# A nanobody at the strand–helix face of a putative Bacteroidota endonuclease

## Starting design and binding site

The target is a putative endonuclease from Bacteroidota, possibly a single domain of a longer protein. The binder is a nanobody, numbered sequentially along the chain shown. Nothing described here has been made or assayed: both the structures and the effects on binding are computed predictions.

Target sequence: MKTLGTHNYYVYILTNKYKTVLYTGVTNDLKKRLYWHQNPEAIDKNFTFRYKCFFLIYFELFADIDTAIAREKQIKGWIRSKKDNLINEFNPKWKFLNDEI

Starting nanobody sequence: QVQLVESGGGLVQAGGTLKLSCAASGSISSFFVLAWYRQAPGKQRELVASIPRGILPYYADSVKGRFTISKDNAENTLYLRMNSLKPEDTAVYYCKASEILGGGMYYYWGQGTQVTVSS

The modelled nanobody sits across a target strand (Tyr58 to Phe62), a neighboring helix (Leu86, Glu89, Phe90) and the C-terminal loops (Pro92 to Ile101). In CDR1, binder Phe32 lies against target Tyr58, Leu86, Glu89 and Phe90, and binder Val33 touches target Glu89. In CDR2, binder Pro52 meets target Phe90, Ile55 sits among target Phe59, Phe90 and Leu97, Leu56 meets target Glu100, and Tyr58 meets target Lys93. In CDR3, binder Lys96 forms a salt bridge with target Glu89, Ser98 hydrogen-bonds to it, and Met105 rests against it. Two framework residues contribute at the edge: binder Leu47 against target Pro92, and binder Asp61 in a salt bridge with target Lys93. The site is thus a greasy surface bordered by charge. The starting design is the first incumbent.

## Step 1: Phe32Arg

This mutation replaces the CDR1 aromatic that covers target Tyr58, Leu86, Glu89 and Phe90 with a long, positively charged side chain. Predicted target engagement is improved relative to the incumbent, and Arg32 is carried forward. Arg32 hydrogen-bonds to target Tyr58 and to the backbone of target Leu86, and forms a salt bridge with target Glu89. Binder Val33, Arg53 and Ile55 also gain contacts, with target Phe90, Leu61 and Glu100 respectively, while Met105 leaves Glu89. The likely reason is that a positive charge suits the acidic Glu89.

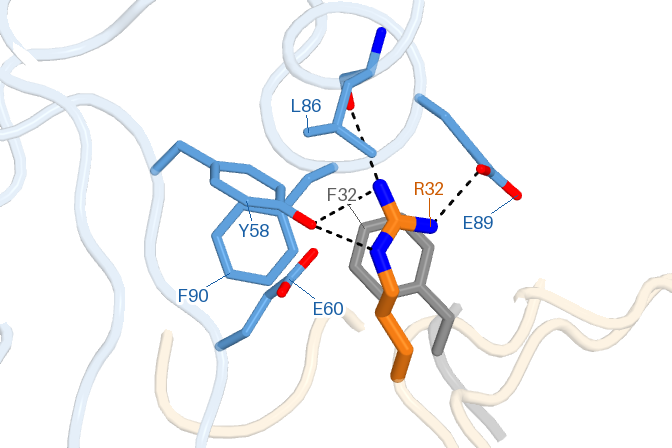
Close-up of Phe32Arg with target Tyr58, Glu60, Leu86, Glu89 and Phe90; the old side chain is gray, the new one orange and the target's residues blue. Only one of the repeated predictions is pictured each time, with dashes for its possible hydrogen bonds; the description keeps to bonds found in a majority of the models.

## Step 2: Arg32Val + Ile55Val

Arg32 holds the polar contacts just described. Ile55, in CDR2, fills a space between target Phe59, Phe90, Leu97 and Glu100. Due to Arg32Val + Ile55Val, the predicted interaction is badly undermined, and the incumbent stays. The model gives no trustworthy placement for the variant, so its contacts cannot be read. Valine cannot replace arginine's charge and is smaller than isoleucine, so either change may contribute; the pair does not separate them.

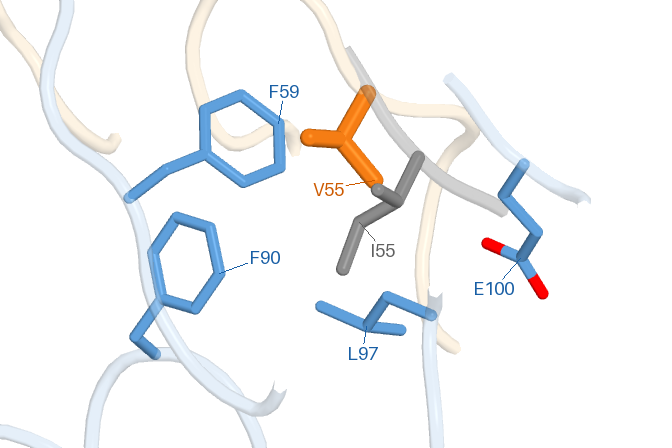
Close-up of Ile55Val with target Phe59, Phe90, Leu97 and Glu100.

## Step 3: Val33Asp + Gly54Ala

Val33, in CDR1, rests on target Phe90. Gly54, in CDR2, only grazes target Phe59 and Glu100. The annotation for Val33Asp + Gly54Ala is strongly affinity-reducing, as a prediction, and neither mutation is kept. Again the variant has no reliable modelled pose. A plausible cause is the negative charge of Asp33, which is a poor match for aromatic Phe90 and lies near acidic Glu89, though the contribution of Ala54 remains unknown.

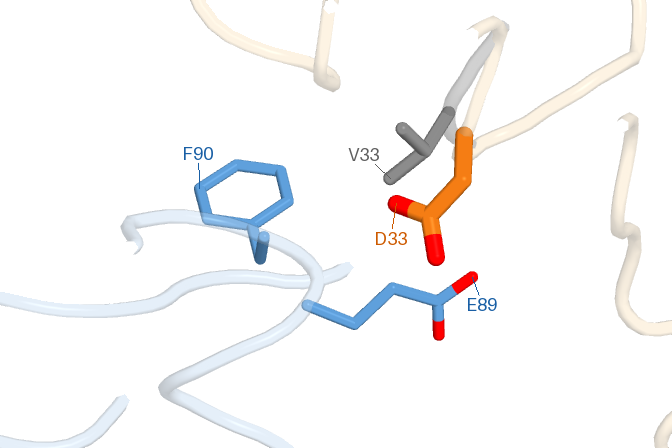
Close-up of Val33Asp, laid onto the earlier design's pose, with target Glu89 and Phe90.

## Step 4: Arg53Ile + Ile100Pro

Arg53, in CDR2, lies against target Leu61, and Ile100, in CDR3, lies against target Glu60. Of the two, the incumbent and the Arg53Ile + Ile100Pro variant, the better predicted binder is the incumbent, which therefore stays. Ile53 makes only marginal contact with target Phe59 and Phe90, while Pro100 still meets Glu60. Binder Arg32 turns toward target Glu60 and the backbone of Phe59, giving up its salt bridge with Glu89. That lost charge pairing may explain the result, but the two mutations cannot be told apart.

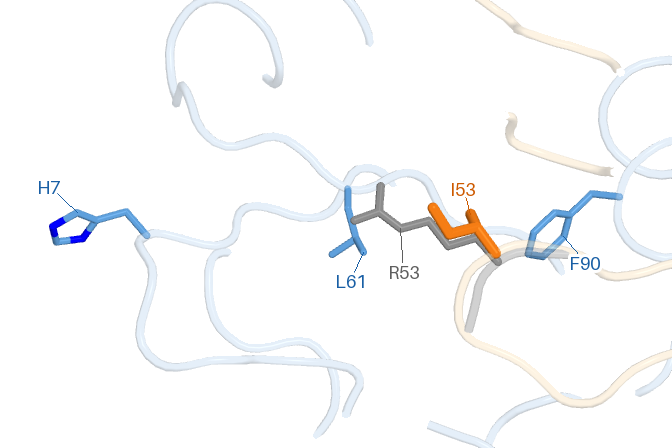
Close-up of Arg53Ile with target His7, Leu61 and Phe90.

## Step 5: Arg53Ile + Glu99Arg

Arg53Ile returns with a different partner. Arg53 still lies against target Leu61, while Glu99, in CDR3, has no stable contact with the target. When Arg53Ile + Glu99Arg is introduced, the complex is predicted to be tighter, and both mutations are carried forward. Ile53 now touches target Leu4 as well as Leu61; Arg99, like the glutamate before it, makes no stable contact. An apolar side chain suits these two leucines, but the contacts do not reveal what Arg99 contributes, so the gain belongs to the pair.

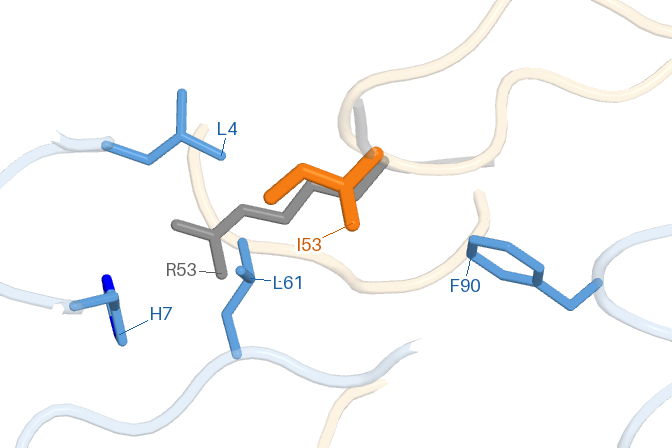
Close-up of Arg53Ile with target Leu4, His7, Leu61 and Phe90.

## Step 6: Lys96Arg

Lys96, in CDR3, forms a salt bridge with target Glu89. Lys96Arg, when placed in the incumbent, is predicted to leave binding about where it was, so the incumbent keeps its lysine. Arg96 forms the same salt bridge. Both side chains are long and positively charged, which probably makes them interchangeable here.

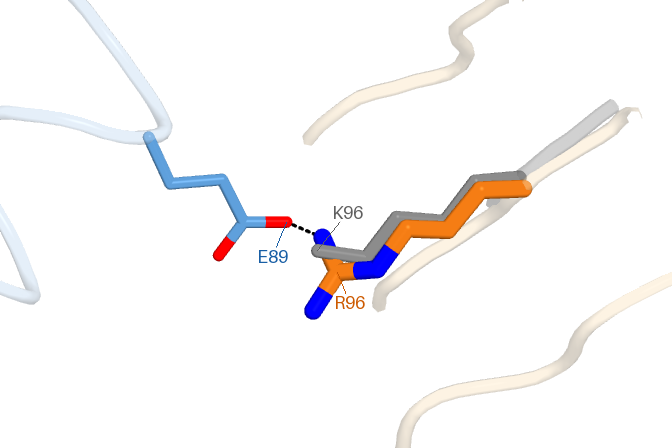
Close-up of Lys96Arg with target Glu89.

## Step 7: Tyr58Phe + Ile100Ser

Binder Tyr58, in CDR2, covers target Pro92 and Lys93. Ile100 now lies against both target Glu60 and Phe62. Predicted target engagement is reduced relative to the incumbent, which stays. Phe58 keeps the contacts of the tyrosine, whereas Ser100 merely brushes target Arg71, and the salt bridge between binder Lys96 and target Glu89 disappears. Small, polar serine probably cannot replace isoleucine's apolar contact, although the loss of the tyrosine hydroxyl is not excluded.

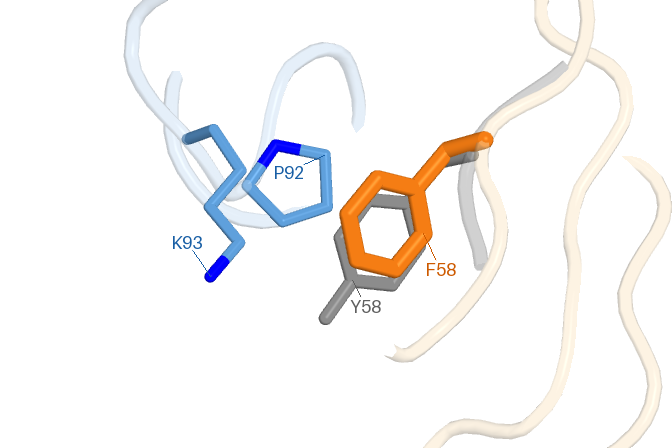
Close-up of Tyr58Phe with target Pro92 and Lys93.

## Step 8: Ser98Met + Ile100Val

Both positions are in CDR3: Ser98 hydrogen-bonds to target Glu89, and Ile100 lies against target Glu60 and Phe62. Due to Ser98Met + Ile100Val, the predicted interaction is severely undermined, and neither mutation is kept. Met98 still touches Glu89 but without the hydrogen bond, and Val100 has only slight contact with target Glu60 and Arg71. Binder Arg32 trades its salt bridge with Glu89 for contacts at Glu60 and the backbone of Phe59, and Met105 gains target Leu86. The likely cost is that Glu89 loses polar partners, with the blame shared between the two mutations.

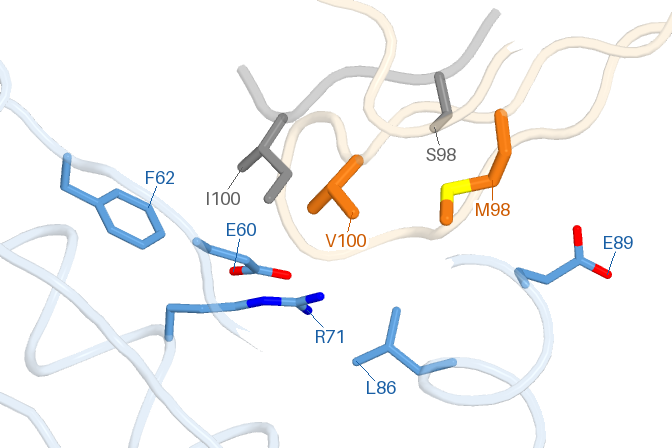
Close-up of Ser98Met + Ile100Val with target Glu60, Phe62, Arg71, Leu86 and Glu89.

## Step 9: Pro52Ser

Pro52, in CDR2, rests on target Phe90. The annotation for this single mutation is affinity-reducing, as a prediction, and proline stays in the incumbent. Ser52 keeps the contact with Phe90 and even adds a hydrogen bond to its backbone. Elsewhere, however, binder Arg32 exchanges its salt bridge with target Glu89 for a hydrogen bond to the backbone of Phe59, and Ile55 loses target Glu100. The local gain apparently does not pay for these losses.

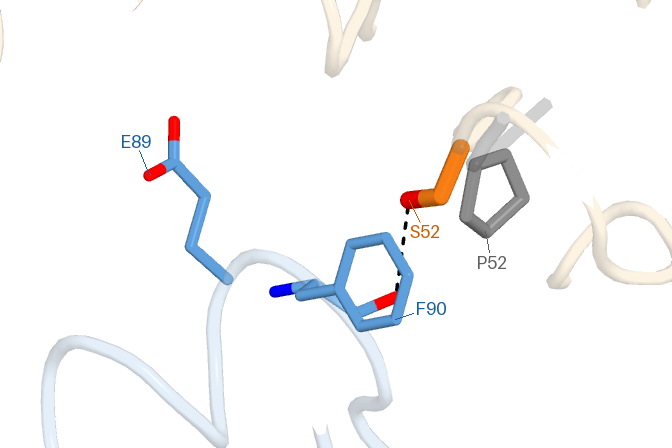
Close-up of Pro52Ser with target Glu89 and Phe90.

## Step 10: Ile53Leu + Gly54His

These are neighbors in CDR2. Ile53 touches target Leu4 and Leu61; Gly54 has only slight contact with target Phe59 and Glu100. Of the two, the incumbent and the Ile53Leu + Gly54His variant, the better predicted binder is the incumbent, which stays. Leu53 loses both leucines and just skims target Phe59 and Phe90, while His54 takes up contact with Leu4, Phe59 and Leu61. Leucine is as apolar as isoleucine, so side-chain shape, or displacement by the bulkier His54, may be responsible.

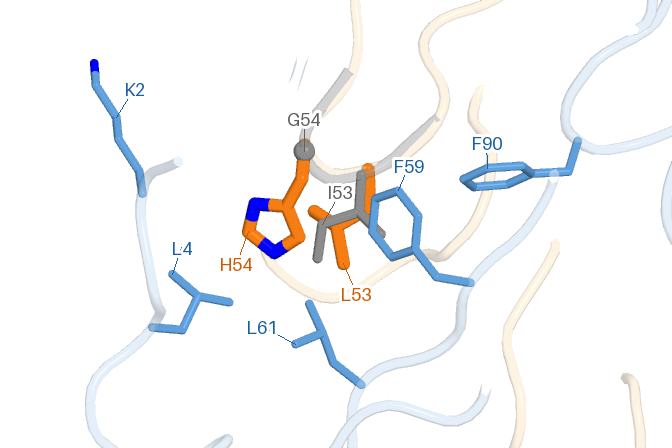
Close-up of Ile53Leu + Gly54His with target Lys2, Leu4, Phe59, Leu61 and Phe90.

## Step 11: Arg32Gln + Gly54Leu

Arg32 hydrogen-bonds to target Tyr58 and the backbone of Leu86, touches Tyr58 and Phe90, and forms a salt bridge with Glu89. Gly54 still offers almost nothing. When Arg32Gln + Gly54Leu is introduced, the complex is predicted to be much tighter, and both mutations are carried forward. Gln32 keeps the hydrogen bond to target Tyr58, gains one to the backbone of Phe59, and still touches Phe90, but the salt bridge is gone. Leu54 reaches target Lys2, Phe59 and Leu61, and binder Ile53 gains Phe90. The added apolar contact at position 54 is a likely contributor, though the pair does not isolate it.

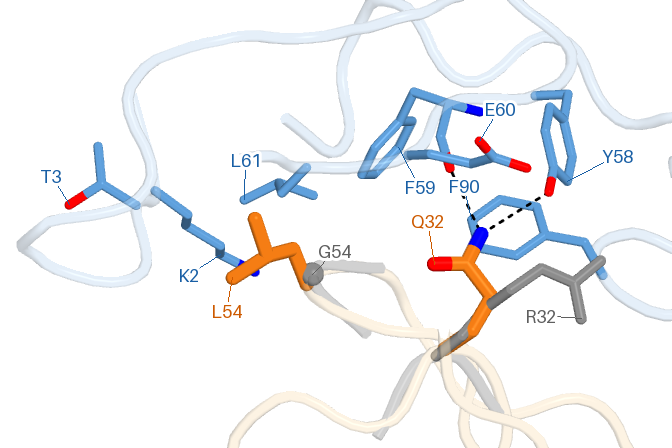
Close-up of Arg32Gln + Gly54Leu with target Lys2, Thr3, Tyr58, Phe59, Glu60, Leu61 and Phe90.

## Step 12: Leu54Ile + Lys96Met

Leu54 covers target Lys2, Phe59 and Leu61, and Lys96 forms its salt bridge with target Glu89. Leu54Ile + Lys96Met, when placed in the incumbent, is predicted to shift binding very unfavorably, so neither is kept. Ile54 retains only Phe59, and Met96 has no stable contact. Three further contacts vanish: binder Gln32's hydrogen bond to target Tyr58, Ile53's contact with Phe90, and the backbone hydrogen bond from Leu56 to Glu100. Uncharged methionine cannot form the salt bridge, which probably accounts for part of the loss.

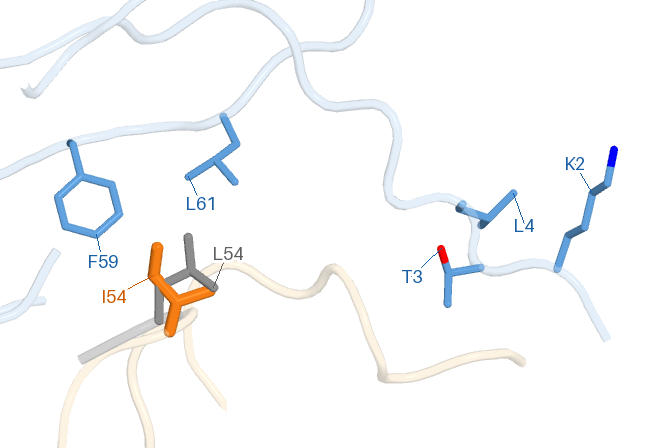
Close-up of Leu54Ile with target Lys2, Thr3, Leu4, Phe59 and Leu61.

## Step 13: Gln32Asn + Leu56Phe

Gln32 hydrogen-bonds to target Tyr58 and the backbone of Phe59, and touches Phe90. Leu56, in CDR2, contacts target Glu100 and hydrogen-bonds to it through its own backbone. Predicted target engagement is reduced relative to the incumbent, which stays. Asn32 keeps only Phe90, while Phe56 preserves both interactions with Glu100. Asparagine carries the same amide on a shorter side chain, so it may fall short of its partners; an effect of Phe56 cannot be excluded.

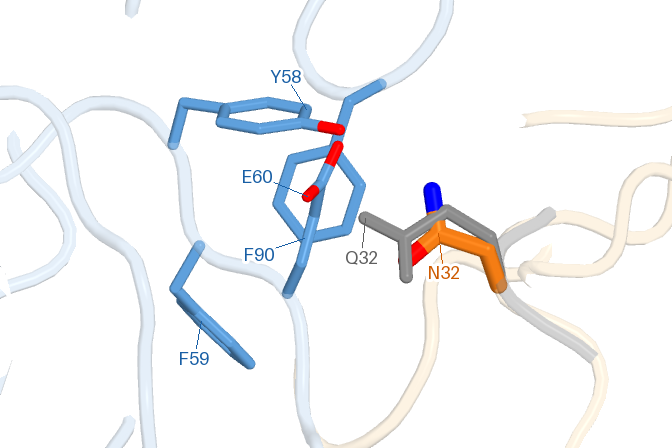
Close-up of Gln32Asn with target Tyr58, Phe59, Glu60 and Phe90.

## Step 14: Leu54Val + Ser98Arg

Leu54 covers target Lys2, Phe59 and Leu61; Ser98 has no stable contact in this incumbent. Due to Leu54Val + Ser98Arg, the predicted interaction is severely undermined, and neither mutation is kept. Val54 touches target Leu4 and Phe59. Arg98 gains a salt bridge with Glu89 and hydrogen bonds to Tyr58 and the backbone of Leu86, yet binder Lys96 loses its own salt bridge with Glu89 and Ile53 loses Phe90. Arg98 seems to replace one charge pairing with another rather than add to it.

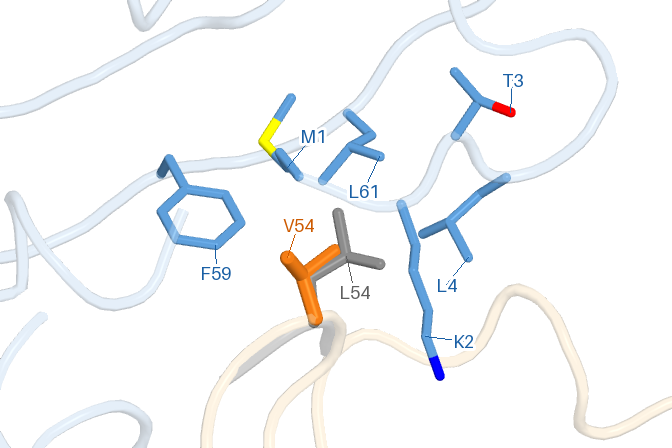
Close-up of Leu54Val with target Met1, Lys2, Thr3, Leu4, Phe59 and Leu61.

## Step 15: Tyr107Arg

Tyr107, late in CDR3, touches target Glu89 and hydrogen-bonds to it. The annotation for Tyr107Arg is roughly affinity-neutral, as a prediction, and the incumbent keeps its tyrosine. Arg107 forms a salt bridge with Glu89 instead. One polar link to the acid probably stands in for another.

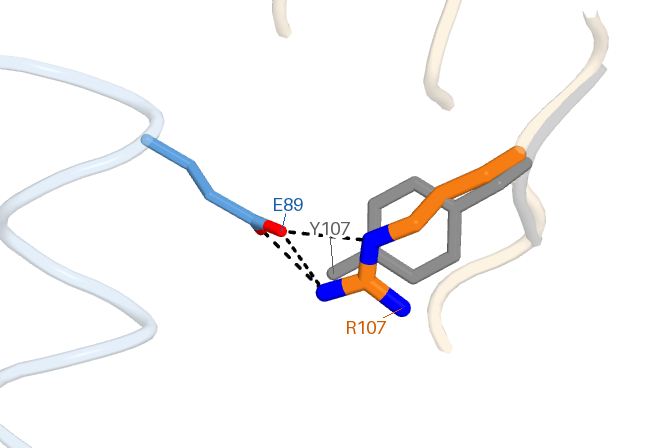
Close-up of Tyr107Arg with target Glu89.

## Step 16: Tyr107Trp

The same tyrosine, with the same two interactions at target Glu89, is now exchanged for a larger aromatic. Of the two, the incumbent and the Tyr107Trp variant, the better predicted binder is neither, to any clear degree, and tyrosine stays. Trp107 keeps a hydrogen bond to Glu89 but not the broader contact. Retaining that polar link may be enough here.

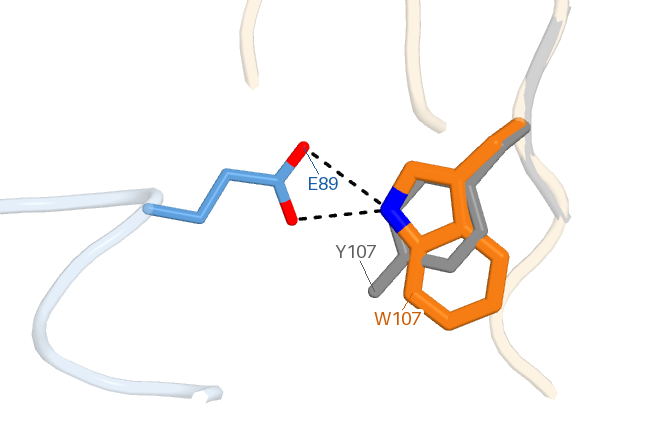
Close-up of Tyr107Trp with target Glu89.

## Step 17: Ile55Asp + Tyr107Gly

Ile55 fills the space between target Phe59, Phe90, Leu97 and Glu100, and Tyr107 holds Glu89. When Ile55Asp + Tyr107Gly is introduced, the complex is predicted to be far weaker, and the incumbent stays. No dependable pose emerges, so there are no new contacts to interpret. Placing a negative charge among apolar residues and beside Glu100 is a likely problem, while glycine removes the Tyr107 side chain altogether; the two effects remain entangled.

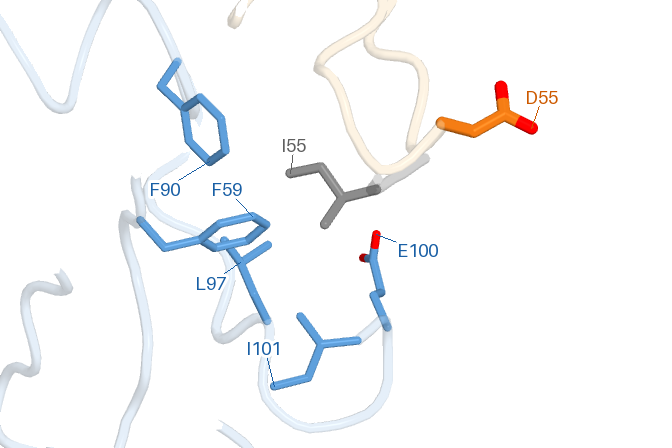
Close-up of Ile55Asp, laid onto the earlier design's pose, with target Phe59, Phe90, Leu97, Glu100 and Ile101.

## Step 18: Gln32Phe + Leu54Gly

This pair restores the starting residues at both positions, removing Gln32's hydrogen bonds to target Tyr58 and the Phe59 backbone, and Leu54's cover over Lys2, Phe59 and Leu61. Gln32Phe + Leu54Gly, when placed in the incumbent, is predicted to shift binding very unfavorably, and neither is kept. Phe32 touches target Tyr58 and Phe90, and Gly54 barely meets Phe59 and Glu100. Binder Val33 and Met105 gain Glu89, but Ile53 loses Phe90 and Ile100 loses Phe62. The likely cause is the combined loss of polar contacts and apolar cover.

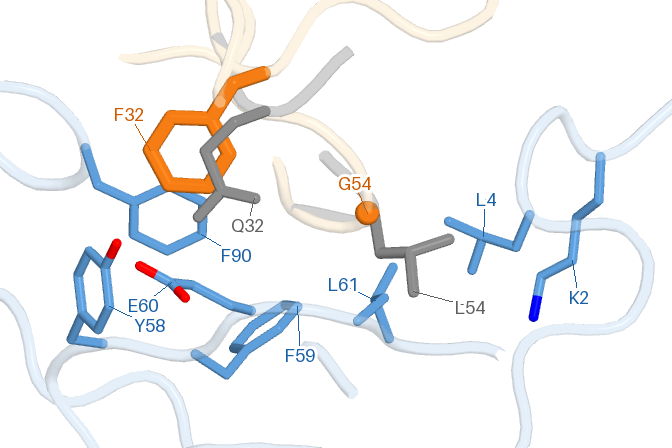
Close-up of Gln32Phe + Leu54Gly with target Lys2, Leu4, Tyr58, Phe59, Glu60, Leu61 and Phe90.

## Step 19: Tyr58Arg + Tyr107Phe

Binder Tyr58 covers target Pro92 and Lys93, and Tyr107 touches and hydrogen-bonds to target Glu89. Predicted target engagement is reduced relative to the incumbent, which stays. Arg58 forms a salt bridge with target Glu100 but sits close to Lys95, which has the same charge; Phe107 keeps its contact with Glu89 without the hydrogen bond. Repulsion from Lys95 may offset the new salt bridge, though the lost hydrogen bond could matter too.

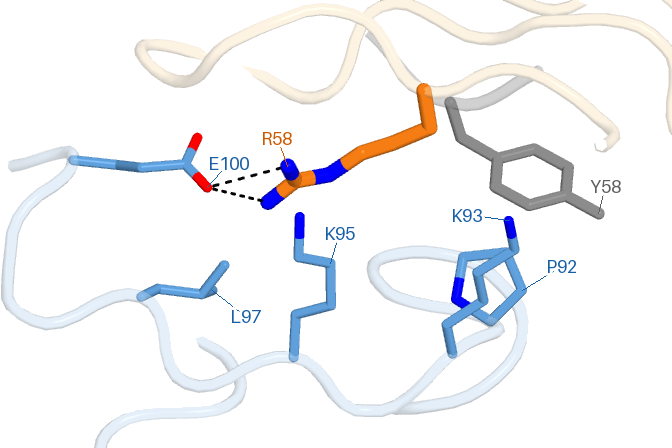
Close-up of Tyr58Arg with target Pro92, Lys93, Lys95, Leu97 and Glu100.

## The final design

The overall best is the incumbent from Step 11. It differs from the starting design by Phe32Gln + Arg53Ile + Gly54Leu + Glu99Arg and is predicted to bind far better.

Final nanobody sequence: QVQLVESGGGLVQAGGTLKLSCAASGSISSFQVLAWYRQAPGKQRELVASIPILILPYYADSVKGRFTISKDNAENTLYLRMNSLKPEDTAVYYCKASRILGGGMYYYWGQGTQVTVSS

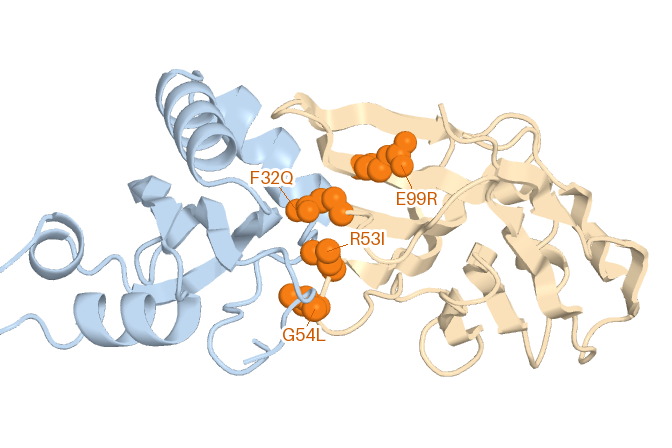
The whole final complex, with the target in pale blue, the binder in pale orange and the side chains that differ from the start as orange spheres.

## What this target wants from a binder

The predictions favor an apolar CDR2 ridge set against target Leu4, Phe59, Leu61, Phe90 and Leu97. Binder positions 53, 54 and 55 carry it, best filled here by isoleucine, leucine and isoleucine. At position 54, glycine, alanine, histidine, isoleucine and valine all appear in weaker combinations, though never alone. At 55, valine and aspartate both accompany severe predicted losses, again with partners. Pro52 has the clearest support, because serine alone is predicted to weaken binding.

Position 32 wants a side chain that can hydrogen-bond near target Tyr58 and Phe59. Arginine alone improves on phenylalanine, and glutamine does better still in company with Leu54; valine and asparagine appear only in weaker pairs.

Target Glu89 wants polar or positively charged partners. Lysine and arginine are equivalent at position 96, whereas methionine accompanies a large loss. Tyrosine, arginine and tryptophan perform about equally at 107. More charge is not automatically better, as the Ser98Arg pair suggests.

Val33 and Ile100 supply apolar contact at target Phe90 and Phe62, and their tested replacements all fall in weaker pairs. Tyr58 fits over target Pro92 and Lys93, where an arginine risks meeting Lys95. The predictions therefore advise against acidic side chains at 33 and 55, trimming at 54 and 100, and loss of positive charge at 96, with the caution that most of these lessons come from paired mutations.